Tuning a nanobody against a winged helix-turn-helix protein

The target is a winged helix-turn-helix domain-containing protein from Bacillota, possibly just one domain of it.

Target sequence: KDVTLTLKEYELLCLLLENKGIVLSRDRILDKVWGDAMGRESRTVDVHIRTLRQKLGPAGGCIETVRGIGYKLKGAD

The site considered here spans the target's N-terminal loop, helical stretches around L13 and L56, and the strand and loop around L73.

The binder is a nanobody, numbered sequentially along its chain, and every replacement is made in it.

Starting sequence: QVQLQESGGGLVQAGGSLRLSCAASGSIDRPLMDGWYRQAPGKQRELLASIDPGGGTQYADSVKDRFTISRDNAKNTVYLQINSLKPEDTAVYYCNSLYLDSPYVISHYWGQGTQVTVSS

Computed backbone of the complex, before any changes:
């Protein structure tokens, strides 16, 4: 069944897809999706990753947490 | 916007093998996961195997010793090698793919199915 993403979830997933296989730091994700002008909490990224994983269902495992650093979408080499 | 075409099914004797193929075409630039399912008459469709874009695979316990999922990214084709076939493997086999469609939607696509019939 089809699943609808919020704008920020969509932008986050697109950023990960554009950078498949590359670890993106929380600060870089914040900058790209939410912009530098916002007061920034890195856990905003963590919350959105969590909801995105839930909406992806079985495919949520494609998003890898790299502890202490950030997130990456697993990709073909 | 994505079309999936299965092939490789047919009639095979017990103990035999088949390689099923699922070719994807259309708007295929944002894949999230591919999988193989089967449905025997009177039964629910069951997930057999899945493969993510990074090559990670998962299998149902009932088939993990006999079935292998793989992908050829150059051909946009996902395969299911099905070995040591038994009459109870007789079913229509379906491929399924998840894609990120614009805007804001994760979509499931299904092929039309390919029949596998295993004679004793």
């Amino acid at each position: 069944k089809d699943v609808t993403l919020t704008l920020k979830e969509y932008e986050l997933l697109c950023l990960l897809l554009e950078n498949k296989g590359i670890v993106l730091s929380r600060d870089r994700i914040l900058d790209k999706v939410w912009g530098d002008a916002m007061g920034r909490e890195s856990r905003t990224v963590d919350v959105h990753i969590r909801t995105l994983r839930q909406k992806l269902g079985p495919a949520g495992g494609c998003i890898e947490t790299v502890r202490g650093i950030g997130y990456k979408l697993k990709g073909a080499d | 916007q994505v079309q999936l075409q299965e092939s490789g099914g047919g009639l095979v004797q017990a103990g035999g093998s088949l390689r099923l193929s699922c070719a994807a075409s259309g708007s295929i630039d944002r894949p999230l996961m591919d999988g193989w399912y089967r449905q025997a008459p009177g039964k629910q469709r069951e997930l057999l195997a899945s493969i993510d874009p990074g090559g990670g695979t998962q299998y149902a316990d009932s088939v993990k010793d006999r079935f292998t999922i793989s992908r050829d990214n150059a051909k946009n084709t996902v395969y299911l090698q099905i070995n040591s076939l038994k009459p109870e493997d007789t079913a229509v086999y379906y491929c399924n793919s998840l894609y990120l469609d614009s805007p804001y939607v994760i979509s499931h696509y299904w092929g039309q199915g390919t029949q596998v019939t295993v004679s004793s």

All structures and binding changes here are computed predictions, not experimental observations. Each trial modifies the incumbent, the best design so far, and is compared with it. The starting design has no reliable pose on the target.

Problem 1. G54L adds a side chain in CDR2, where the glycine has no established contacts. Is the variant predicted to be a stronger binder than the incumbent, or a weaker one?

Solution. A weaker one, so it is dropped. The pose remains uncertain, leaving no contacts to explain why.

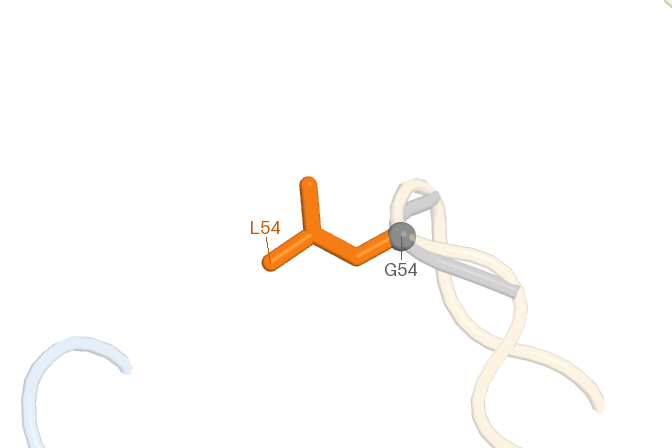
G54L, with the old binder laid onto the new pose and no target residue near enough to draw; close-ups show old side chains gray, new ones orange and target residues blue. Only one of the repeated predictions is pictured each time, with dashes for its possible hydrogen bonds; the discussion ignores those that don't recur across predictions.

Problem 2. H108E puts an acid at a CDR3 position with no known partner. Does it improve the modelled fit?

Solution. No, predicted binding is about the same, and the incumbent stays. E108 only grazes target K1 and D2.

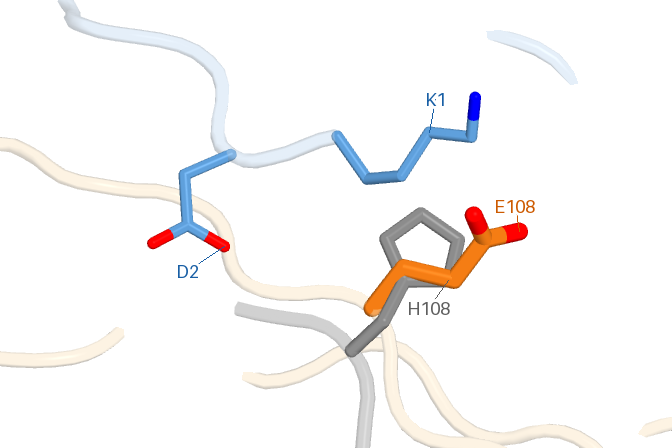
H108E with target K1 and D2.

Problem 3. R30Q+G54Y changes CDR1 and CDR2 residues, neither with established contacts. Is the variant predicted to bind less well?

Solution. Yes, and it is dropped. No dependable pose emerges, and neither replacement can be singled out.

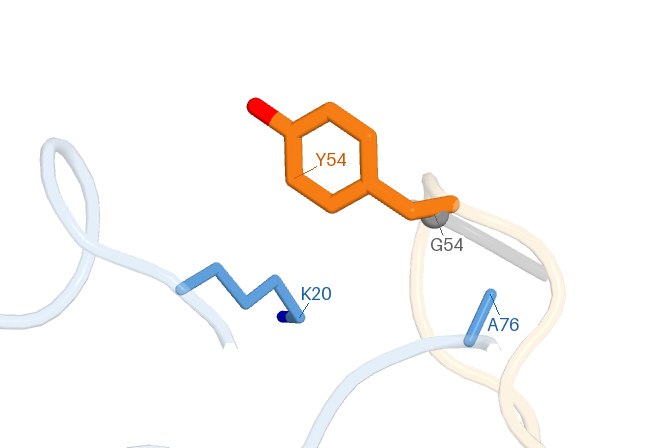
G54Y with target K20 and A76, the old binder laid onto the new pose.

Problem 4. V105I+I106L reshapes two hydrophobic CDR3 residues whose partners are unknown. Does it strengthen or weaken the predicted complex?

Solution. Neither, so the incumbent stays. I105 rests against target D2, while L106 meets target L5 and L56 and forms a backbone hydrogen bond with V3. These contacts bring no clear advantage.

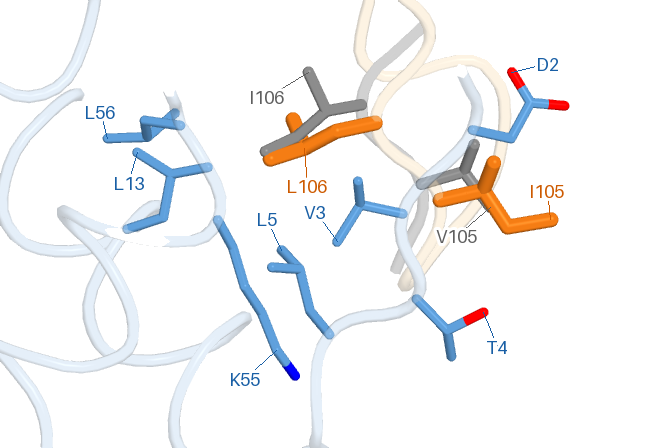
V105I+I106L with target residues including D2, V3, L5 and L56.

Problem 5. I106T makes that still unplaced isoleucine smaller and polar. Has predicted binding improved?

Solution. No, it has declined, and the replacement is dropped. Lost hydrophobic surface may matter, but the pose is too uncertain to tell.

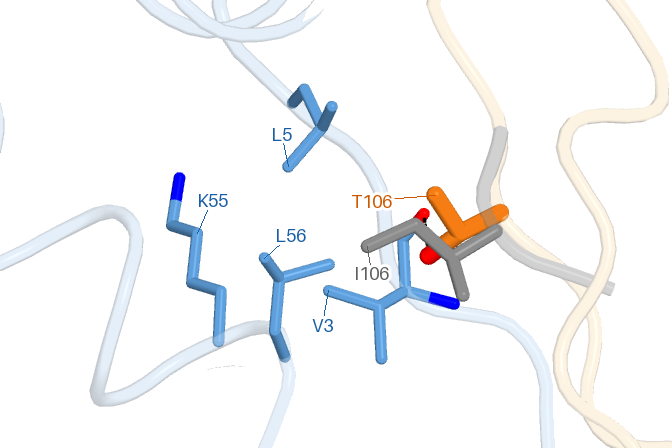
I106T with target V3, L5, K55 and L56.

Problem 6. S102R+Y104R puts arginines at two CDR3 positions without established contacts. Does it sacrifice predicted binding strength?

Solution. No, predicted strength improves greatly, and this becomes the incumbent. R102 forms a salt bridge with target D2. R104 makes a backbone hydrogen bond with target L5 and lies against T6, L7 and Y10. Charge pairing and arginine's long, packable stem plausibly anchor CDR3, though the credit belongs to the pair.

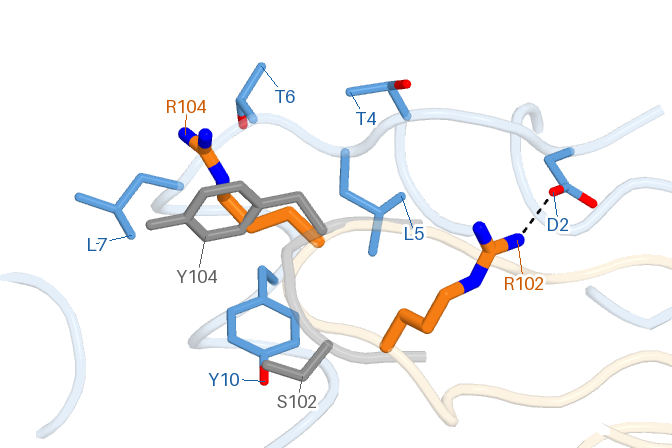
S102R+Y104R with target residues including D2, L5, L7 and Y10.

Problem 7. M33Y+P53V replaces a CDR1 methionine touching target P58 and A59, and a CDR2 proline skimming target K74, G75 and D77. Is the predicted binder stronger or weaker?

Solution. Stronger, and both replacements carry forward. Y33 retains the methionine's partners, and V53 settles against target C62 and L73. Binder L98 also reaches target P58, though binder L32, L47 and L100 each lose a contact. A ring against proline and a valine on a nonpolar patch could both contribute.

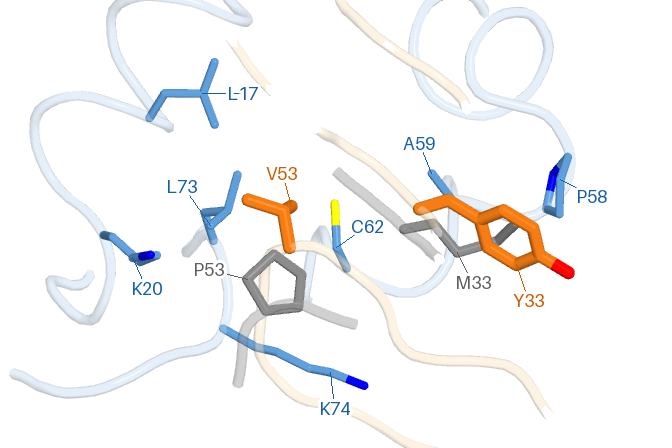
M33Y+P53V with target residues including P58, A59, C62 and L73.

Problem 8. G54D adds an acid where the glycine brushes target C62, K74 and G75. Does it improve modelled complementarity?

Solution. No, predicted binding worsens sharply, and it is dropped. The pose shifts, and D54 merely grazes target K20. Binder Y37 picks up target P58, but Y33 loses it, and binder D52 and V53 leave target C62. The original fit may leave little room for a side chain here.

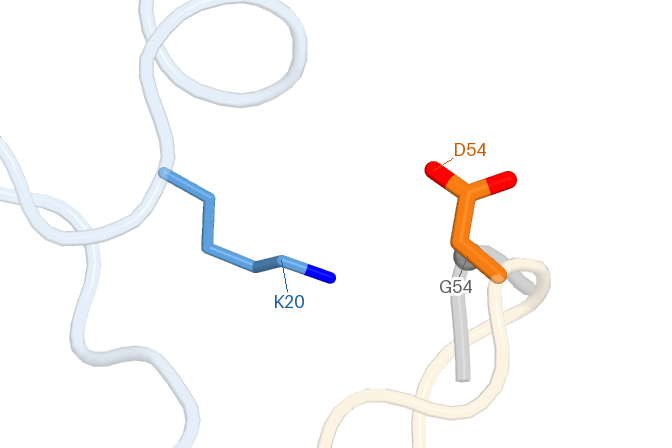
G54D with target K20, the old binder laid onto the new pose.

Problem 9. D52E+G54L lengthens a CDR2 acid resting on target C62 and replaces the same lightly touching glycine. Is the variant predicted to bind less well?

Solution. Yes, far less well, so it is dropped. E52 keeps target C62, while L54 contacts target K20, L73, K74 and G75 and bonds to the A76 backbone. However, binder V53 loses target C62 and L73. The leucine may displace its neighbour, although the glutamate could share responsibility.

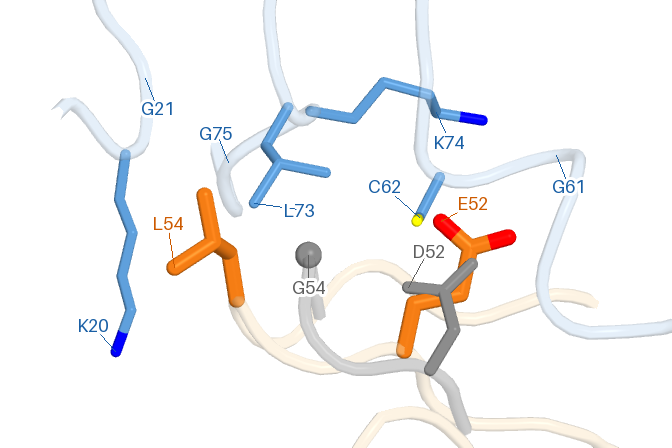
D52E+G54L with target residues including K20, C62, L73 and K74.

Problem 10. D52I makes the acid beside target C62 hydrophobic. Does it strengthen or weaken the predicted complex?

Solution. It strengthens it, giving a new incumbent. I52 covers target A59, G61 and C62, an uncharged patch that probably suits isoleucine better than a carboxylate, which is costly to strip of water. Binder H108 also takes over from S107 in hydrogen bonding to target D2.

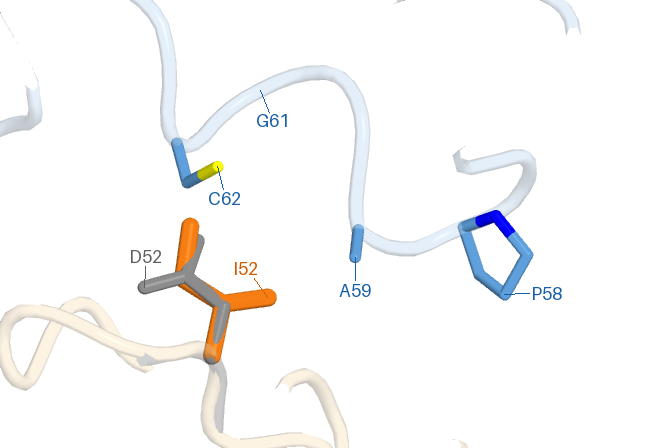
D52I with target P58, A59, G61 and C62.

Problem 11. V105K+I106L replaces a valine against target D2, and an isoleucine that touches target L5 and L56 and bonds to the V3 backbone. Has predicted binding improved?

Solution. No, it has declined, and the pair is dropped. K105 forms a salt bridge with target D2, but binder R102 loses its own, suggesting a trade with no net gain. L106 keeps the old contacts and adds target K55, while binder L98 leaves target P58.

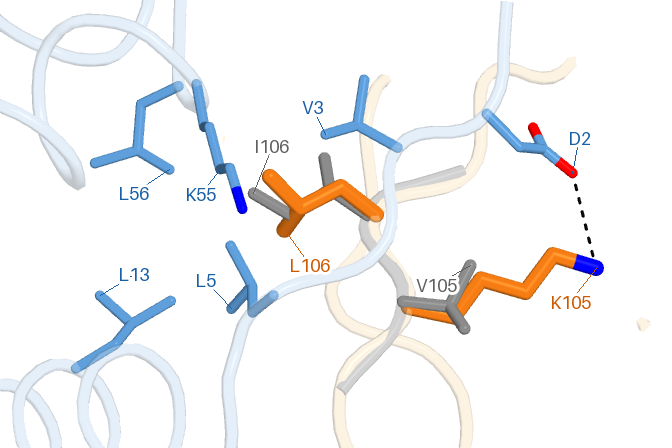
V105K+I106L with target residues including D2, L5, K55 and L56.

Problem 12. R30Y replaces a CDR1 arginine that skims target C14, L17 and E18. Does it sacrifice predicted strength?

Solution. Yes, so it is dropped. Y30 lies against target L17, but binder R102 loses its bridge to target D2. The contacts do not explain this distant effect.

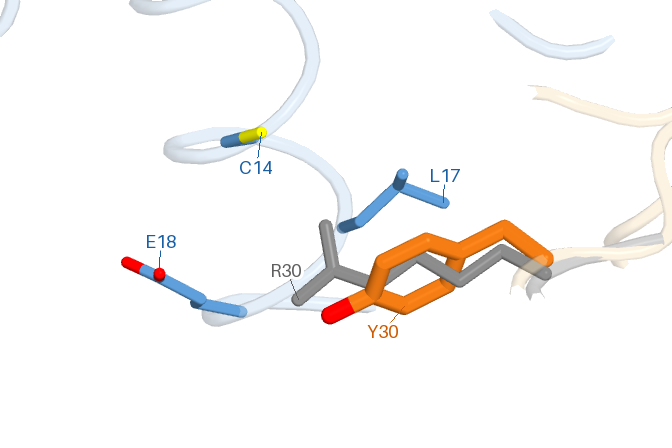
R30Y with target C14, L17 and E18.

Problem 13. I106L alone moves the branch point of the side chain against target L5 and L56. Is the predicted binder stronger or weaker?

Solution. Weaker, and it is dropped. L106 keeps the same partners, but binder L98 loses target P58 and binder H108 loses target K1, despite small gains nearby. Isoleucine's shape may seat CDR3 better in this pose, although trial 4 showed no penalty in the starting design.

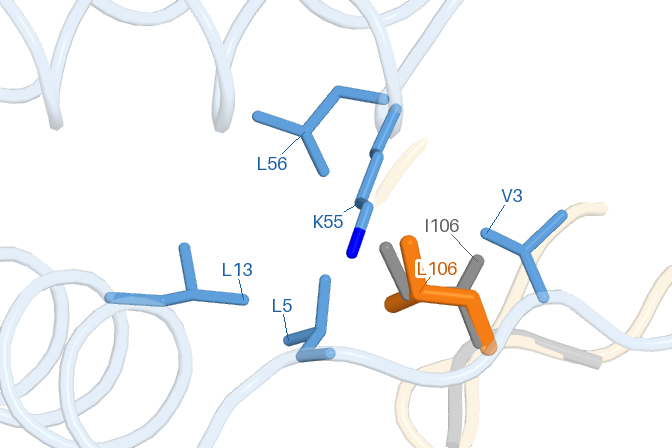
I106L with target residues including V3, L5 and L56.

Problem 14. R30Y+P103R replaces the arginine near target C14, L17 and E18, and a CDR3 proline brushing target Y10. Does it improve the modelled fit?

Solution. No, predicted binding is about level, and the incumbent stays. Y30 touches target L17 and hydrogen bonds to K20, while binder R102 again loses its bridge. Comparison with trial 12 suggests that P103R offsets the tyrosine's cost, perhaps indirectly, since R103 has no lasting target contact.

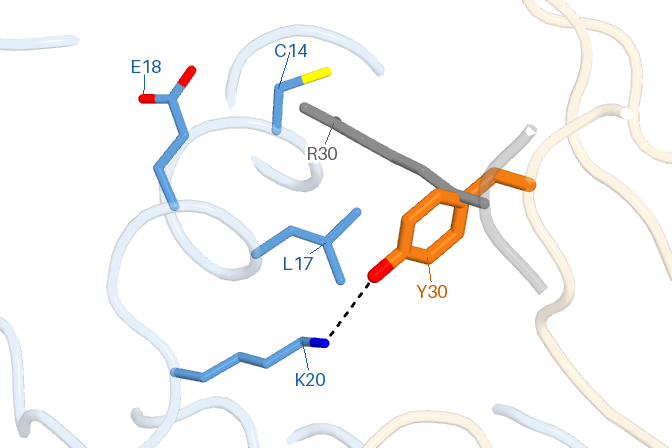
R30Y with target C14, L17, E18 and K20.

Problem 15. R30Y+D101S replaces that lightly touching arginine and a CDR3 acid with no consistent partner. Is the variant predicted to bind less well?

Solution. Yes, and it is dropped. Y30 meets target L17, and S101 finds no partner. Binder I52, V53 and R102 lose target G61, C62 and the D2 bridge respectively, which may account for the decline.

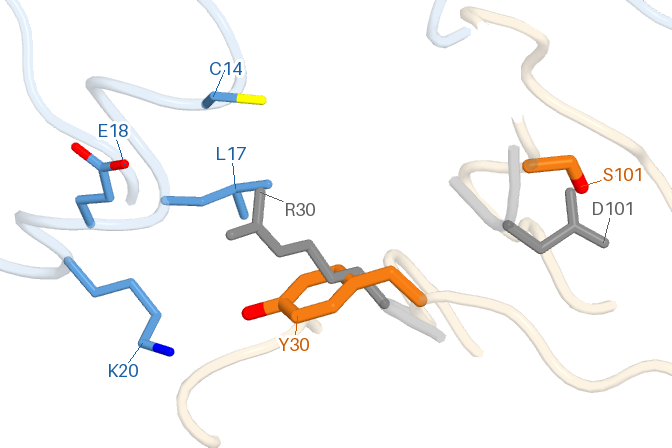
R30Y+D101S with target C14, L17, E18 and K20.

Problem 16. D29L+I106L replaces a CDR1 acid without stable contacts and the isoleucine against target L5 and L56. Does it strengthen or weaken the predicted complex?

Solution. It weakens it, and the pair is dropped. L29 finds no partner, and the lost contacts match trial 13, so I106L may be explanation enough.

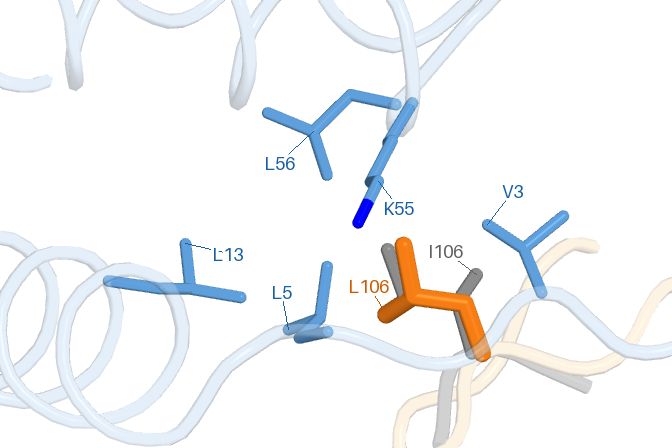
I106L with target residues including V3, L5 and L56.

Problem 17. D101S alone removes the CDR3 charge that has no regular target partner. Has predicted binding improved?

Solution. No, it has declined, and the incumbent stays. S101 remains unengaged, yet the pose shifts. Binder I52, V53 and L98 lose target G61, C62 and P58 respectively, as other contacts form. D101 may help shape the loop, though the contacts cannot show this.

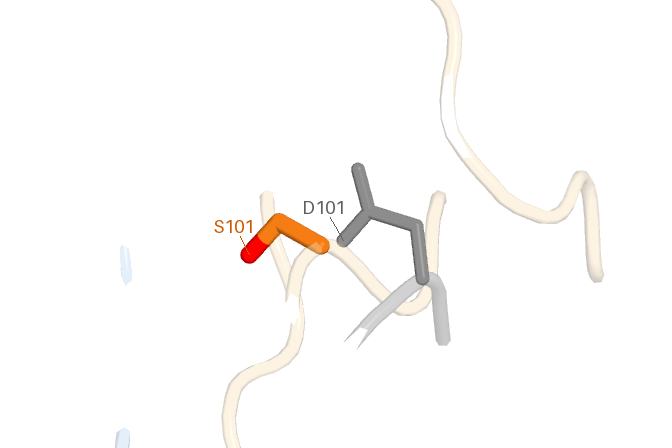
D101S, with no target residue near enough to draw.

The best design comes from trial 10 and carries M33Y+D52I+P53V+S102R+Y104R. It is predicted to bind far better than the start, with a confidently modelled interface.

Final sequence: QVQLQESGGGLVQAGGSLRLSCAASGSIDRPLYDGWYRQAPGKQRELLASIIVGGGTQYADSVKDRFTISRDNAKNTVYLQINSLKPEDTAVYYCNSLYLDRPRVISHYWGQGTQVTVSS

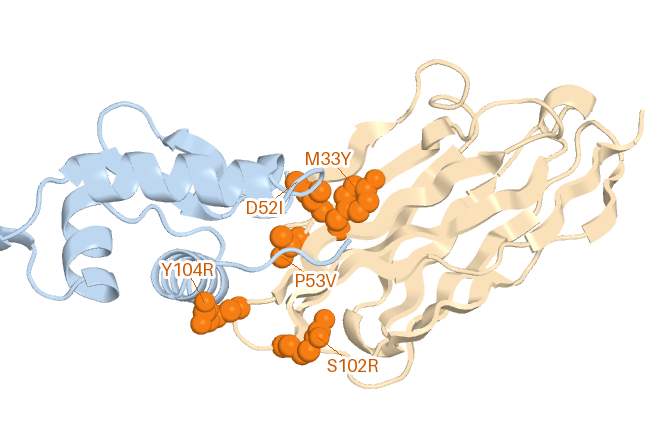
The final complex, with the target pale blue, the binder pale orange and side chains that differ from the start as orange spheres.

The predictions favor a CDR3 laid along the target's N-terminal loop, with binder R104, I106 and H108 hydrogen bonding to target L5, V3, and K1 and D2 respectively. They favor arginines at binder 102 and 104 together, one pairing with target D2 and the other lying on L7 and Y10. Binder I106 suits target L5 and L56, while binder L100 covers target Y10 and L13.

Elsewhere they favor largely nonpolar side chains: binder Y33 and L98 on target P58, and binder I52 and V53 across target A59, G61, C62 and L73. Binder 54, whose backbone bonds to target A76, does best as glycine. On the binder, the predictions argue against an acid at 52, leucine or threonine at 106, serine at 101 and tyrosine alone at 30. A new contact offers little when it costs an established one.